# Fitting a minibinder to a mixed charged and aromatic surface

This site on hydroxyacylglutathione hydrolase from Eubacteriales mixes aromatic and aliphatic side chains with acidic and basic ones, spread over helices, strands and loops. A binder has to cover nonpolar surface while leaving nearby charges either solvated or paired.

Target sequence: MGLRKVTERVYYLINDRETDRPVLGYIKGDKYALMVDAGNSKNHLEKFNDSIEKLNLRLPDYVAITHWHWDHTYGMHSVTGKTIACEITNQQLKVMSKWQWTDEAMKKRLSIGEDIEFADTNIRKEYENLQDINVVPADIVFKNNLELDLGGLKVILKNVVSPHSNDSVIVYIPEEKAVFIGDAYGMDYYNNCEYNAVKLKSLINMLESLEFDVCFPGHSSPINKTEIIEYLKSQHKKISVDNE

Starting 93-residue minibinder: SRPIRIETPDLTIELRDGVITVELRAGDRAAAARAFEDVEDQIYARLAATTDPEERARLRANRRALARAELQVLGGDGPLPEHLSIRIRARQR

Computed backbone of the complex, before any changes:
């Protein structure tokens, strides 16, 4: 199944948890196209690009990165457009660009907590040859916010407070009332699965203040504003007992 | 500490002495998700009921181990295997 059209200008490729492949977004401006996340491999991108070709859509001119995790970034070396990441994301990309991809190195990173077992397992499933892994930094780096004009369409990239990662970026399309949130709603799997109530509350407040009809989580189907807010508030109430 | 155990015809999830064990006997993803949520709810209920710092530290470690187990079992997109057995030990940081 290829790209699915959700609004006049917003499409997505569904996630595939077999190798932890996230949602990939596609935003069609009059002059430029923006992809959301770079996927986990060249093979993942080929699936995305095949669907673009079938729909006679232009290849992405830009690629917005929602956060540093491997499944959103390891395809960055294979995209056709310029990649865009916040500076916090790019700092981690530079760290991972120096990682060795041997069995011994991967096992070492697990033993010291630099990587997690779920990621290691899915990387090994996605990459038959580990030497094909090529982590690269972004082409364009921003600090807090970046506004793009894709030709008659404004898109806002914003680093937000999130329980999942410090570098979480949302991709917001005000005219389409759509927002890609990556994995911002989740727990911090790289910090012992912490689920910080204060950061979750901050995310809820930010989403409540944002005008949108549809939200694209990184690893699930699109969800409307009422449903995502109700879900997050329920989670916040449950985890708040741990704040004491 | 008292163990937490959810047992249905299709699965068992048990938290005992800082170890999470999961046994799937049928590939019902919704039932597995509900069972993980039930164990999580019980851990949070215990956190709300105790002020003992060492018990709270153990409960937090147990919740994190449960989250790792859930990620391994439910993180894949596709039918769950009819049989799966995993064992994860909780770690305090």
């Amino acid at each position: 199944m290829g790209l699915r059209k959700v609004t006049e200008r917003v499409y997505y490729l569904i996630n595939d948890r077999e190798t932890d492949r996230p949602v990939l977004g596609y935003i069609k401006g009059d002059k430029y196209a923006l992809m959301v996340d770079a996927g986990n491999s060249k093979n993942h991108l080929e699936k995305f690009n095949d669907s673009i070709e079938k729909l006679n859509l232009r290849l992405p001119d830009y690629v917005a990165i929602t956060h540093w995790h491997w499944d959103h970034t390891y395809g960055m070396h294979s995209v056709t457009g310029k990649t865009i990441a916040c500076e916090i994301t790019n700092q981690q990309l530079k760290v991972m660009s120096k990682w060795q991809w041997t069995d011994e190195a991967m096992k070492k990173r697990l033993s010291i907590g630099e990587d997690i077992e779920f990621a290691d397992t899915n990387i090994r499933k996605e990459y038959e040859n580990l030497q094909d892994i090529n982590v690269v930094p972004a082409d364009i780096v921003f600090k807090n916010n970046l506004e793009l004009d894709l030709g008659g369409l404004k898109v806002i990239l914003k680093n937000v407070v999130s329980p999942h990662s410090n570098d979480s970026v949302i991709v917001y399309i005000p005219e389409e009332k759509a927002v890609f949130i990556g994995d911002a709603y989740g727990m911090d799997y790289y910090n012992n699965c912490e689920y910080n109530a204060v950061k979750l509350k901050s995310l809820i407040n930010m989403l409540e203040s944002l005008e949108f009809d549809v939200c694209f989580p990184g690893h699930s189907s699109p969800i409307n504003k009422t449903e995502i807010i109700e879900y997050l508030k329920s989670q916040h109430k449950k985890i708040s007992v741990d704040n004491e | 500490s008292r163990p937490i155990r959810i047992e249905t015809p299709d699965l068992t999830i048990e938290l005992r002495d800082g170890v999470i064990t999961v046994e799937l006997r049928a590939g019902d993803r919704a039932a597995a998700a509900r069972a993980f949520e039930d164990v999580e709810d019980q851990i949070y209920a215990r956190l709300a009921a105790t002020t003992d710092p060492e018990e709270r530290a153990r409960l937090r470690a147990n919740r994190r181990a449960l989250a790792r187990a859930e990620l391994q079992v439910l993180g894949g997109d596709g039918p769950l295997p009819e049989h799966l057995s995993i064992r994860i030990r909780a770690r305090q940081r």

All structures here, and every verdict on whether binding improves, suffers or holds, are computed rather than measured. Each round modifies the template, meaning the best design so far, and is compared with it.

## Round 1: L47->H, A67->M, R68->V

Taken together, these substitutions are predicted to disfavor binding strongly. In the template, binder L47 on helix 1 rests against target D242. On helix 2, binder A67 fits against target M187 and C193, and binder R68 grazes that cysteine. The variant cannot be placed reliably. Methionine may crowd the alanine's niche, but no substitution is isolated.

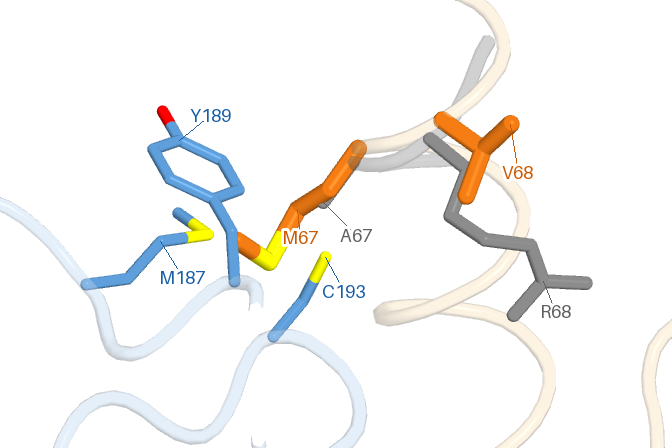
A67->M and R68->V on the earlier pose near target M187, Y189 and C193, with old side chains gray, new ones orange and target residues blue. These views use one predicted model apiece and draw its polar contacts as dashes; the text follows the consensus of the predictions, so the two can differ.

## Round 2: E37->D, E40->K

Introducing this pair into helix 1 sharply lowers predicted affinity. Binder E40 forms a salt bridge with target K238, which binder E37 only brushes. No dependable pose emerges, plausibly because lysine turns that attraction into repulsion.

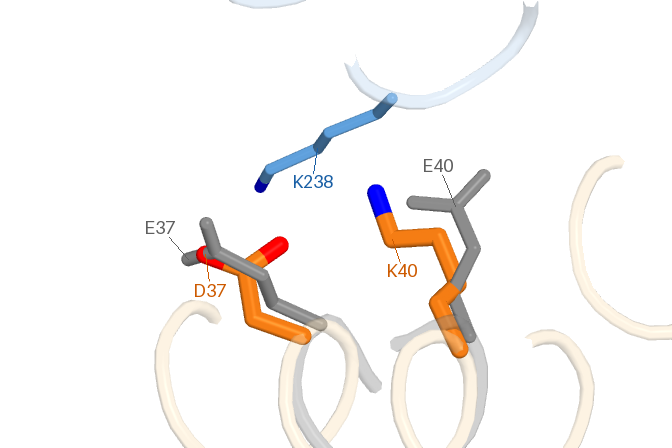
E37->D and E40->K beside target K238.

## Round 3: L71->A

Computed affinity following L71->A turns out far lower. This helix 2 leucine lies against target F118 and Y189. Alanine is probably too short to reach those rings, and the binder finds no convincing placement.

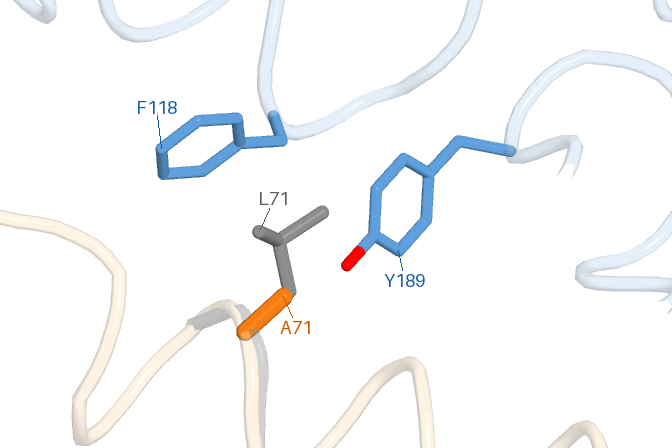
L71->A on the earlier pose, with target F118 and Y189.

## Round 4: E37->D, E40->Y, L74->K

As a group, these substitutions are expected to disfavor binding heavily. Tyrosine cannot reproduce binder E40's salt bridge to target K238, while lysine brings positive charge to where binder L74 skims target R17. Either could hurt, but the pose is too uncertain to tell.

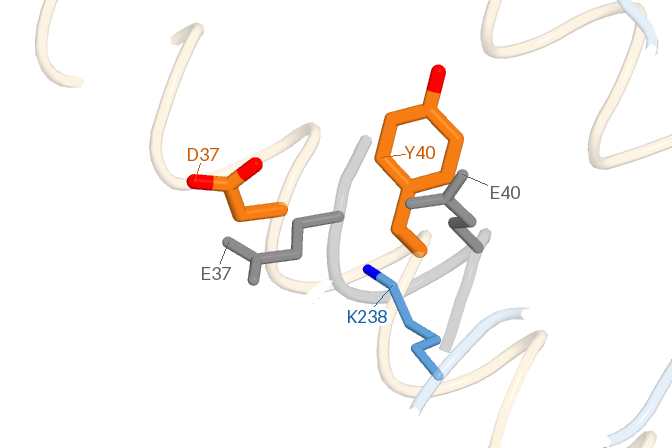
E40->Y and E37->D on the earlier pose, with target K238.

## Round 5: Y44->Q, R60->H, D77->R

Introducing these substitutions greatly lowers modelled affinity. Binder Y44 covers target K238, I239 and V241, binder R60 pairs with target D242, and binder D77 lies along target R17. The variant has no reliable pose. Losing a ring, weakening an ion pair and putting arginine beside arginine could all contribute.

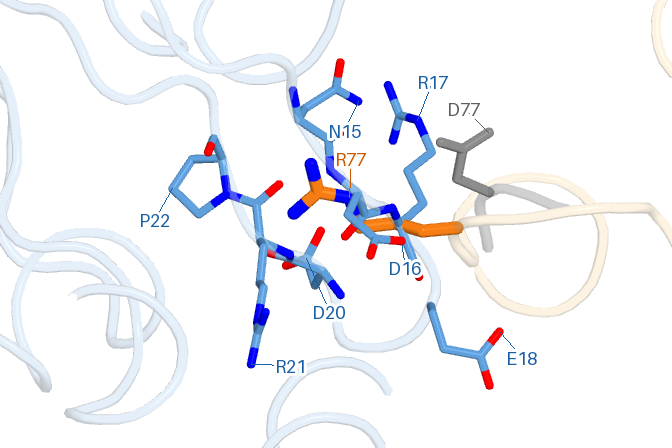
D77->R on the earlier pose, near target D16, R17 and D20.

## Round 6: L71->H

Predicted affinity following L71->H comes out much lower. Histidine offers bulk where leucine meets target F118 and Y189, yet gives no trustworthy pose. Together with the alanine result, this suggests that the position needs both reach and nonpolar character.

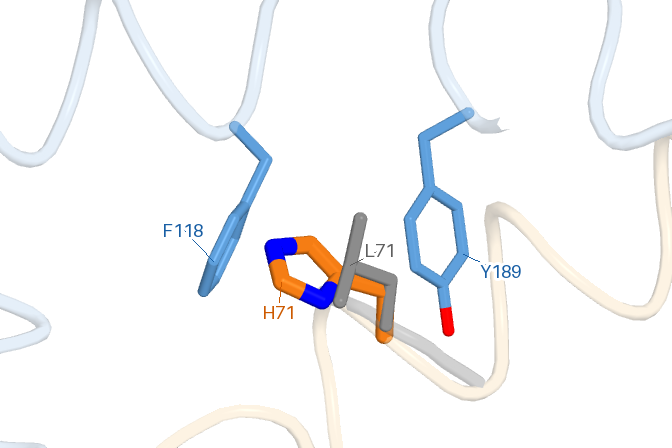
L71->H on the earlier pose, facing target F118 and Y189.

## Round 7: G76->S, P79->A

Together, these loop substitutions are predicted to favor binding strongly. Originally, binder G76 only grazes target R17, and binder P79 has no lasting contact. In the shifted pose, the new serine hydrogen-bonds to target D20 and leans on target H219. The alanine touches target Y185, and its backbone hydrogen-bonds to target Y231.

Elsewhere, binder D77 trades a backbone hydrogen bond with target R17 for a salt bridge and escapes the like charge of target D16. Replacing proline frees a backbone NH and may let the loop settle, though the credit cannot be divided. This variant becomes the template.

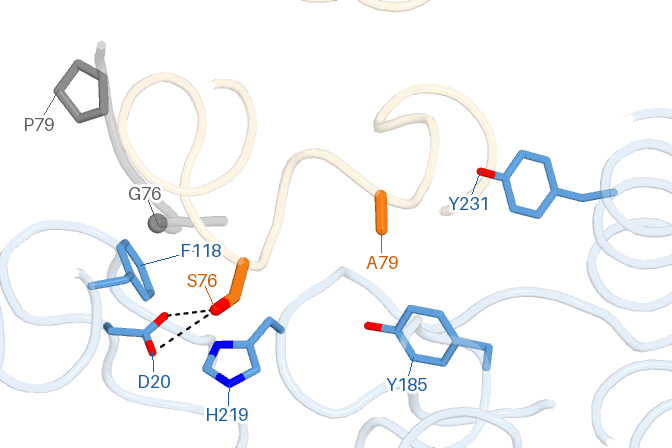
G76->S and P79->A with target D20, Y185, H219 and Y231, the old binder overlaid on the new pose.

## Round 8: L71->M, Q72->G, L80->P

Introducing this set lowers computed affinity steeply. Methionine keeps the leucine's partners, target F118 and Y189. However, glycine gives up binder Q72's contact with target F118, and proline loses binder L80's hold on target Y185, P217, S220 and Y231 as the pose shifts. Those losses seem the likelier cause.

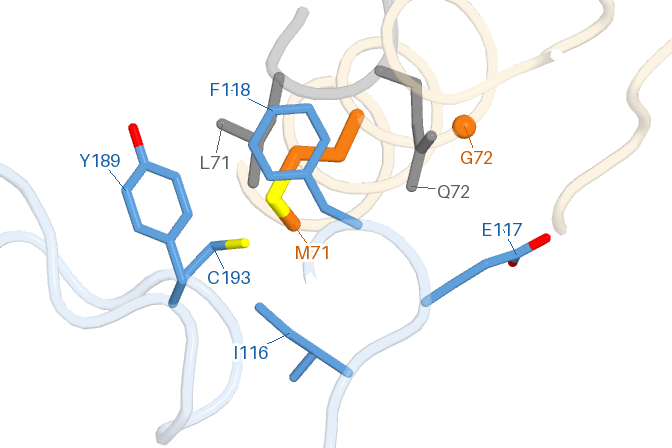
L71->M and Q72->G near target E117, F118 and Y189.

## Round 9: R29->N, L74->W, Q92->N

Modelled affinity following these substitutions turns out lower. Replacing binder R29 on helix 1 removes a like-charge encounter with target R17, but also the packing against it. Binder position 74 still only skims that arginine, and position 92 stays unengaged. The pose shifts and binder D77 loses its salt bridge, so lost contacts may outweigh any relief from repulsion.

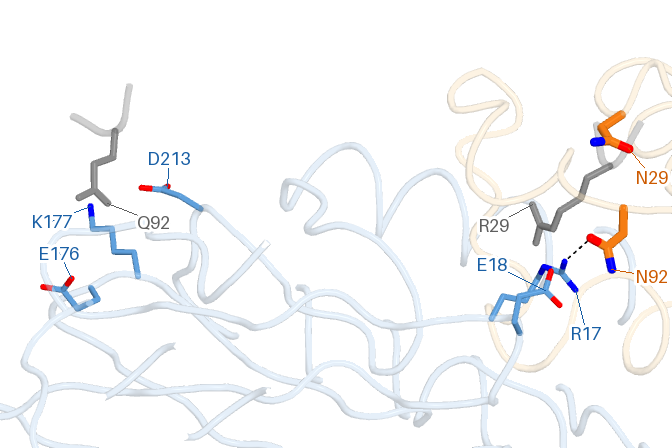
R29->N and Q92->N, with target R17, E18, E176, K177 and D213.

## Round 10: T21->Y

Taken on its own, T21->Y appears roughly binding-neutral in the prediction. Neither side chain at this binder strand position steadily touches the target, and the substitution is not carried forward.

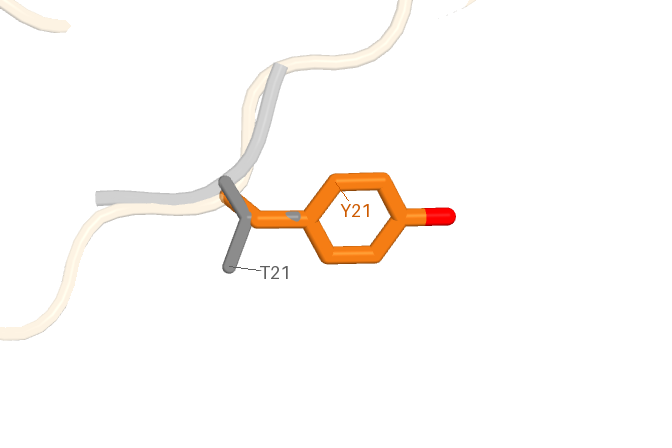
T21->Y, with no target residue close enough to draw.

## Round 11: A69->V

Introducing A69->V into helix 2 raises predicted affinity. Neither residue makes lasting target contact, so the effect is presumably indirect. As the pose shifts, binder Q72 exchanges packing on target F118 for packing on target E117 and hydrogen bonds to target T121 and the F118 backbone. Binder S76 loses its bond to target D20, and binder R29 its packing on target R17. The valine joins the template.

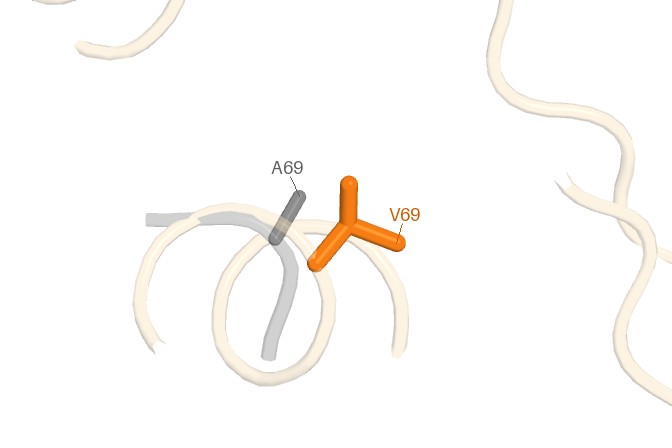
A69->V, with no target residue within drawing range.

## Round 12: E70->R, I88->V, R89->P

Computed affinity following this trio turns out higher. None of the original residues holds a steady contact. In the shifted pose, binder V88 nestles against target R4, V6, Y12 and P222, with a backbone hydrogen bond to that arginine. Binder P89 merely brushes target R4, and binder R70 stays unengaged.

Proline may stiffen the binder's tail in a shape that presents valine to the target's strands, but no variant tests this separately. The bond from binder S76 to target D20 also returns. All three substitutions enter the template.

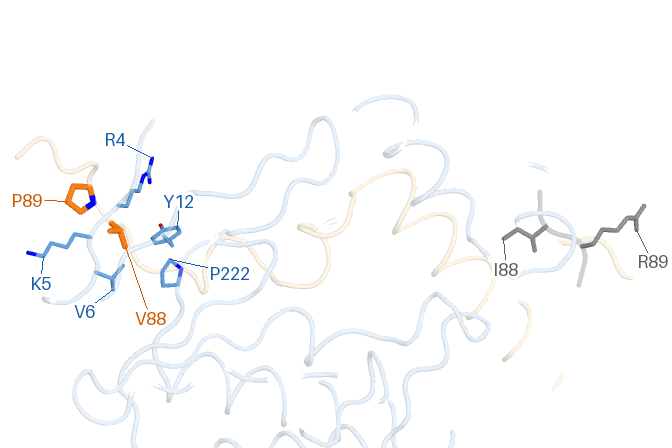
I88->V and R89->P with target R4, V6, Y12 and P222, the old binder overlaid on the new pose.

## Round 13: Q72->G, L80->P

Taken as a pair, these substitutions are predicted to disfavor binding severely. Binder Q72 lies against target E117 and F118, whereas glycine hardly reaches the phenylalanine. Binder L80 spans target Y185, P217 and Y231, whereas proline retains only the last. The pair therefore does damage without round 8's L71->M, probably through lost packing and altered backbone preferences.

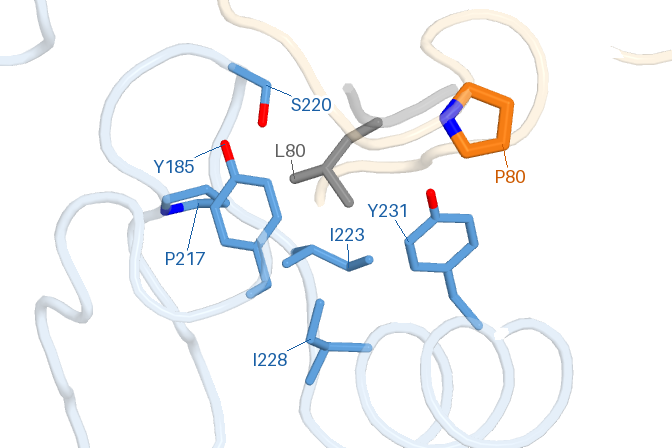
L80->P among target Y185, P217, S220 and Y231.

## Round 14: L84->E

Introducing L84->E into the binder's loop greatly lowers expected affinity. Leucine sits against target I223 and Y231, while glutamate only grazes target P222. A carboxylate is costly to desolvate, which likely keeps it off this patch. New contacts between binder H83 and target S221 do not compensate.

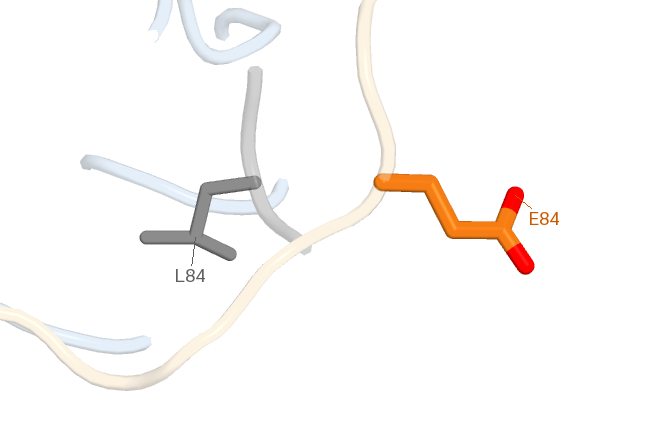
L84->E, with the old binder overlaid on the new pose and no target residue near enough to draw.

## Round 15: S1->G, P3->D, G27->E

Predicted affinity following these loop substitutions is far lower. None of the positions steadily touches the target before or after. Binder S85 loses a hydrogen bond to target S221, but others form elsewhere, so the contacts do not explain the drop.

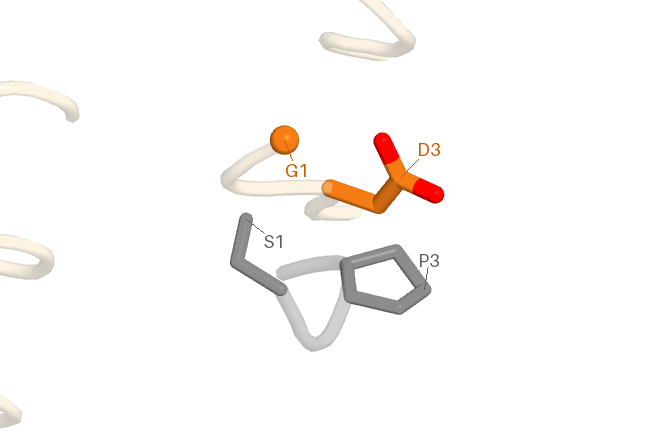
S1->G and P3->D, with the old binder overlaid on the new pose and no target residue in range.

## Round 16: D41->P

By itself, D41->P is modelled as strongly disfavoring binding. Binder D41's salt bridge to target K238 disappears, and the binder adopts a different pose. Proline may also distort helix 1, so charge need not be the whole explanation.

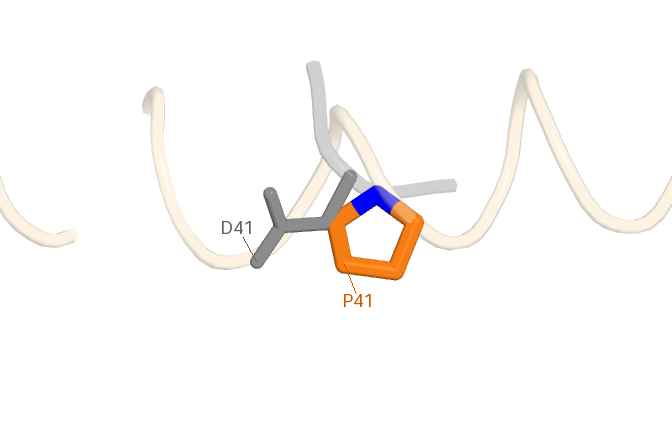
D41->P, with the old binder overlaid on the new pose and no target residue close enough to show.

## The final design

The best design is the round 12 template, carrying A69->V, E70->R, G76->S, P79->A, I88->V and R89->P. It is predicted to bind far better than the start, with a confidently modelled interface.

Final sequence: SRPIRIETPDLTIELRDGVITVELRAGDRAAAARAFEDVEDQIYARLAATTDPEERARLRANRRALARVRLQVLGSDGALPEHLSIRVPARQR

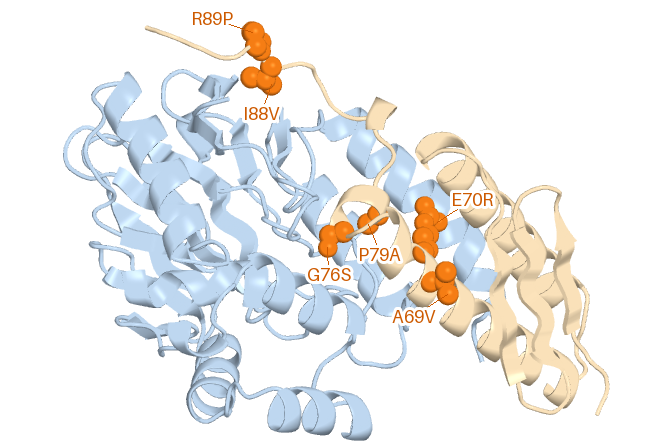
The final complex, with the target pale blue, the binder pale orange and side chains that differ from the start as orange spheres.

## What this target wants

On the binder's helices, the predictions favor acids at 40 and 41 facing target K238, and leucine at 71 against target F118 and Y189. The preferred design also keeps binder Y44 over target I239 and V241, binder R60 paired with target D242 and E244, a small residue at 67 and glutamine at 72, although these are only tested in combination.

Along the binder's loop and tail, the predictions favor serine at 76 near target D20, an acid at 77 beside target R17, and alanine at 79. Aliphatic side chains at binder positions 80, 84 and 88 cover the target surface around Y185, Y231, I223 and V6. Valine at binder position 69 seems to help indirectly.

The models argue against shrinking binder L71 or making it polar, putting an acid at 84, and placing proline at 41. Grouped substitutions also caution against removing the acid at 40 or combining glycine at 72 with proline at 80.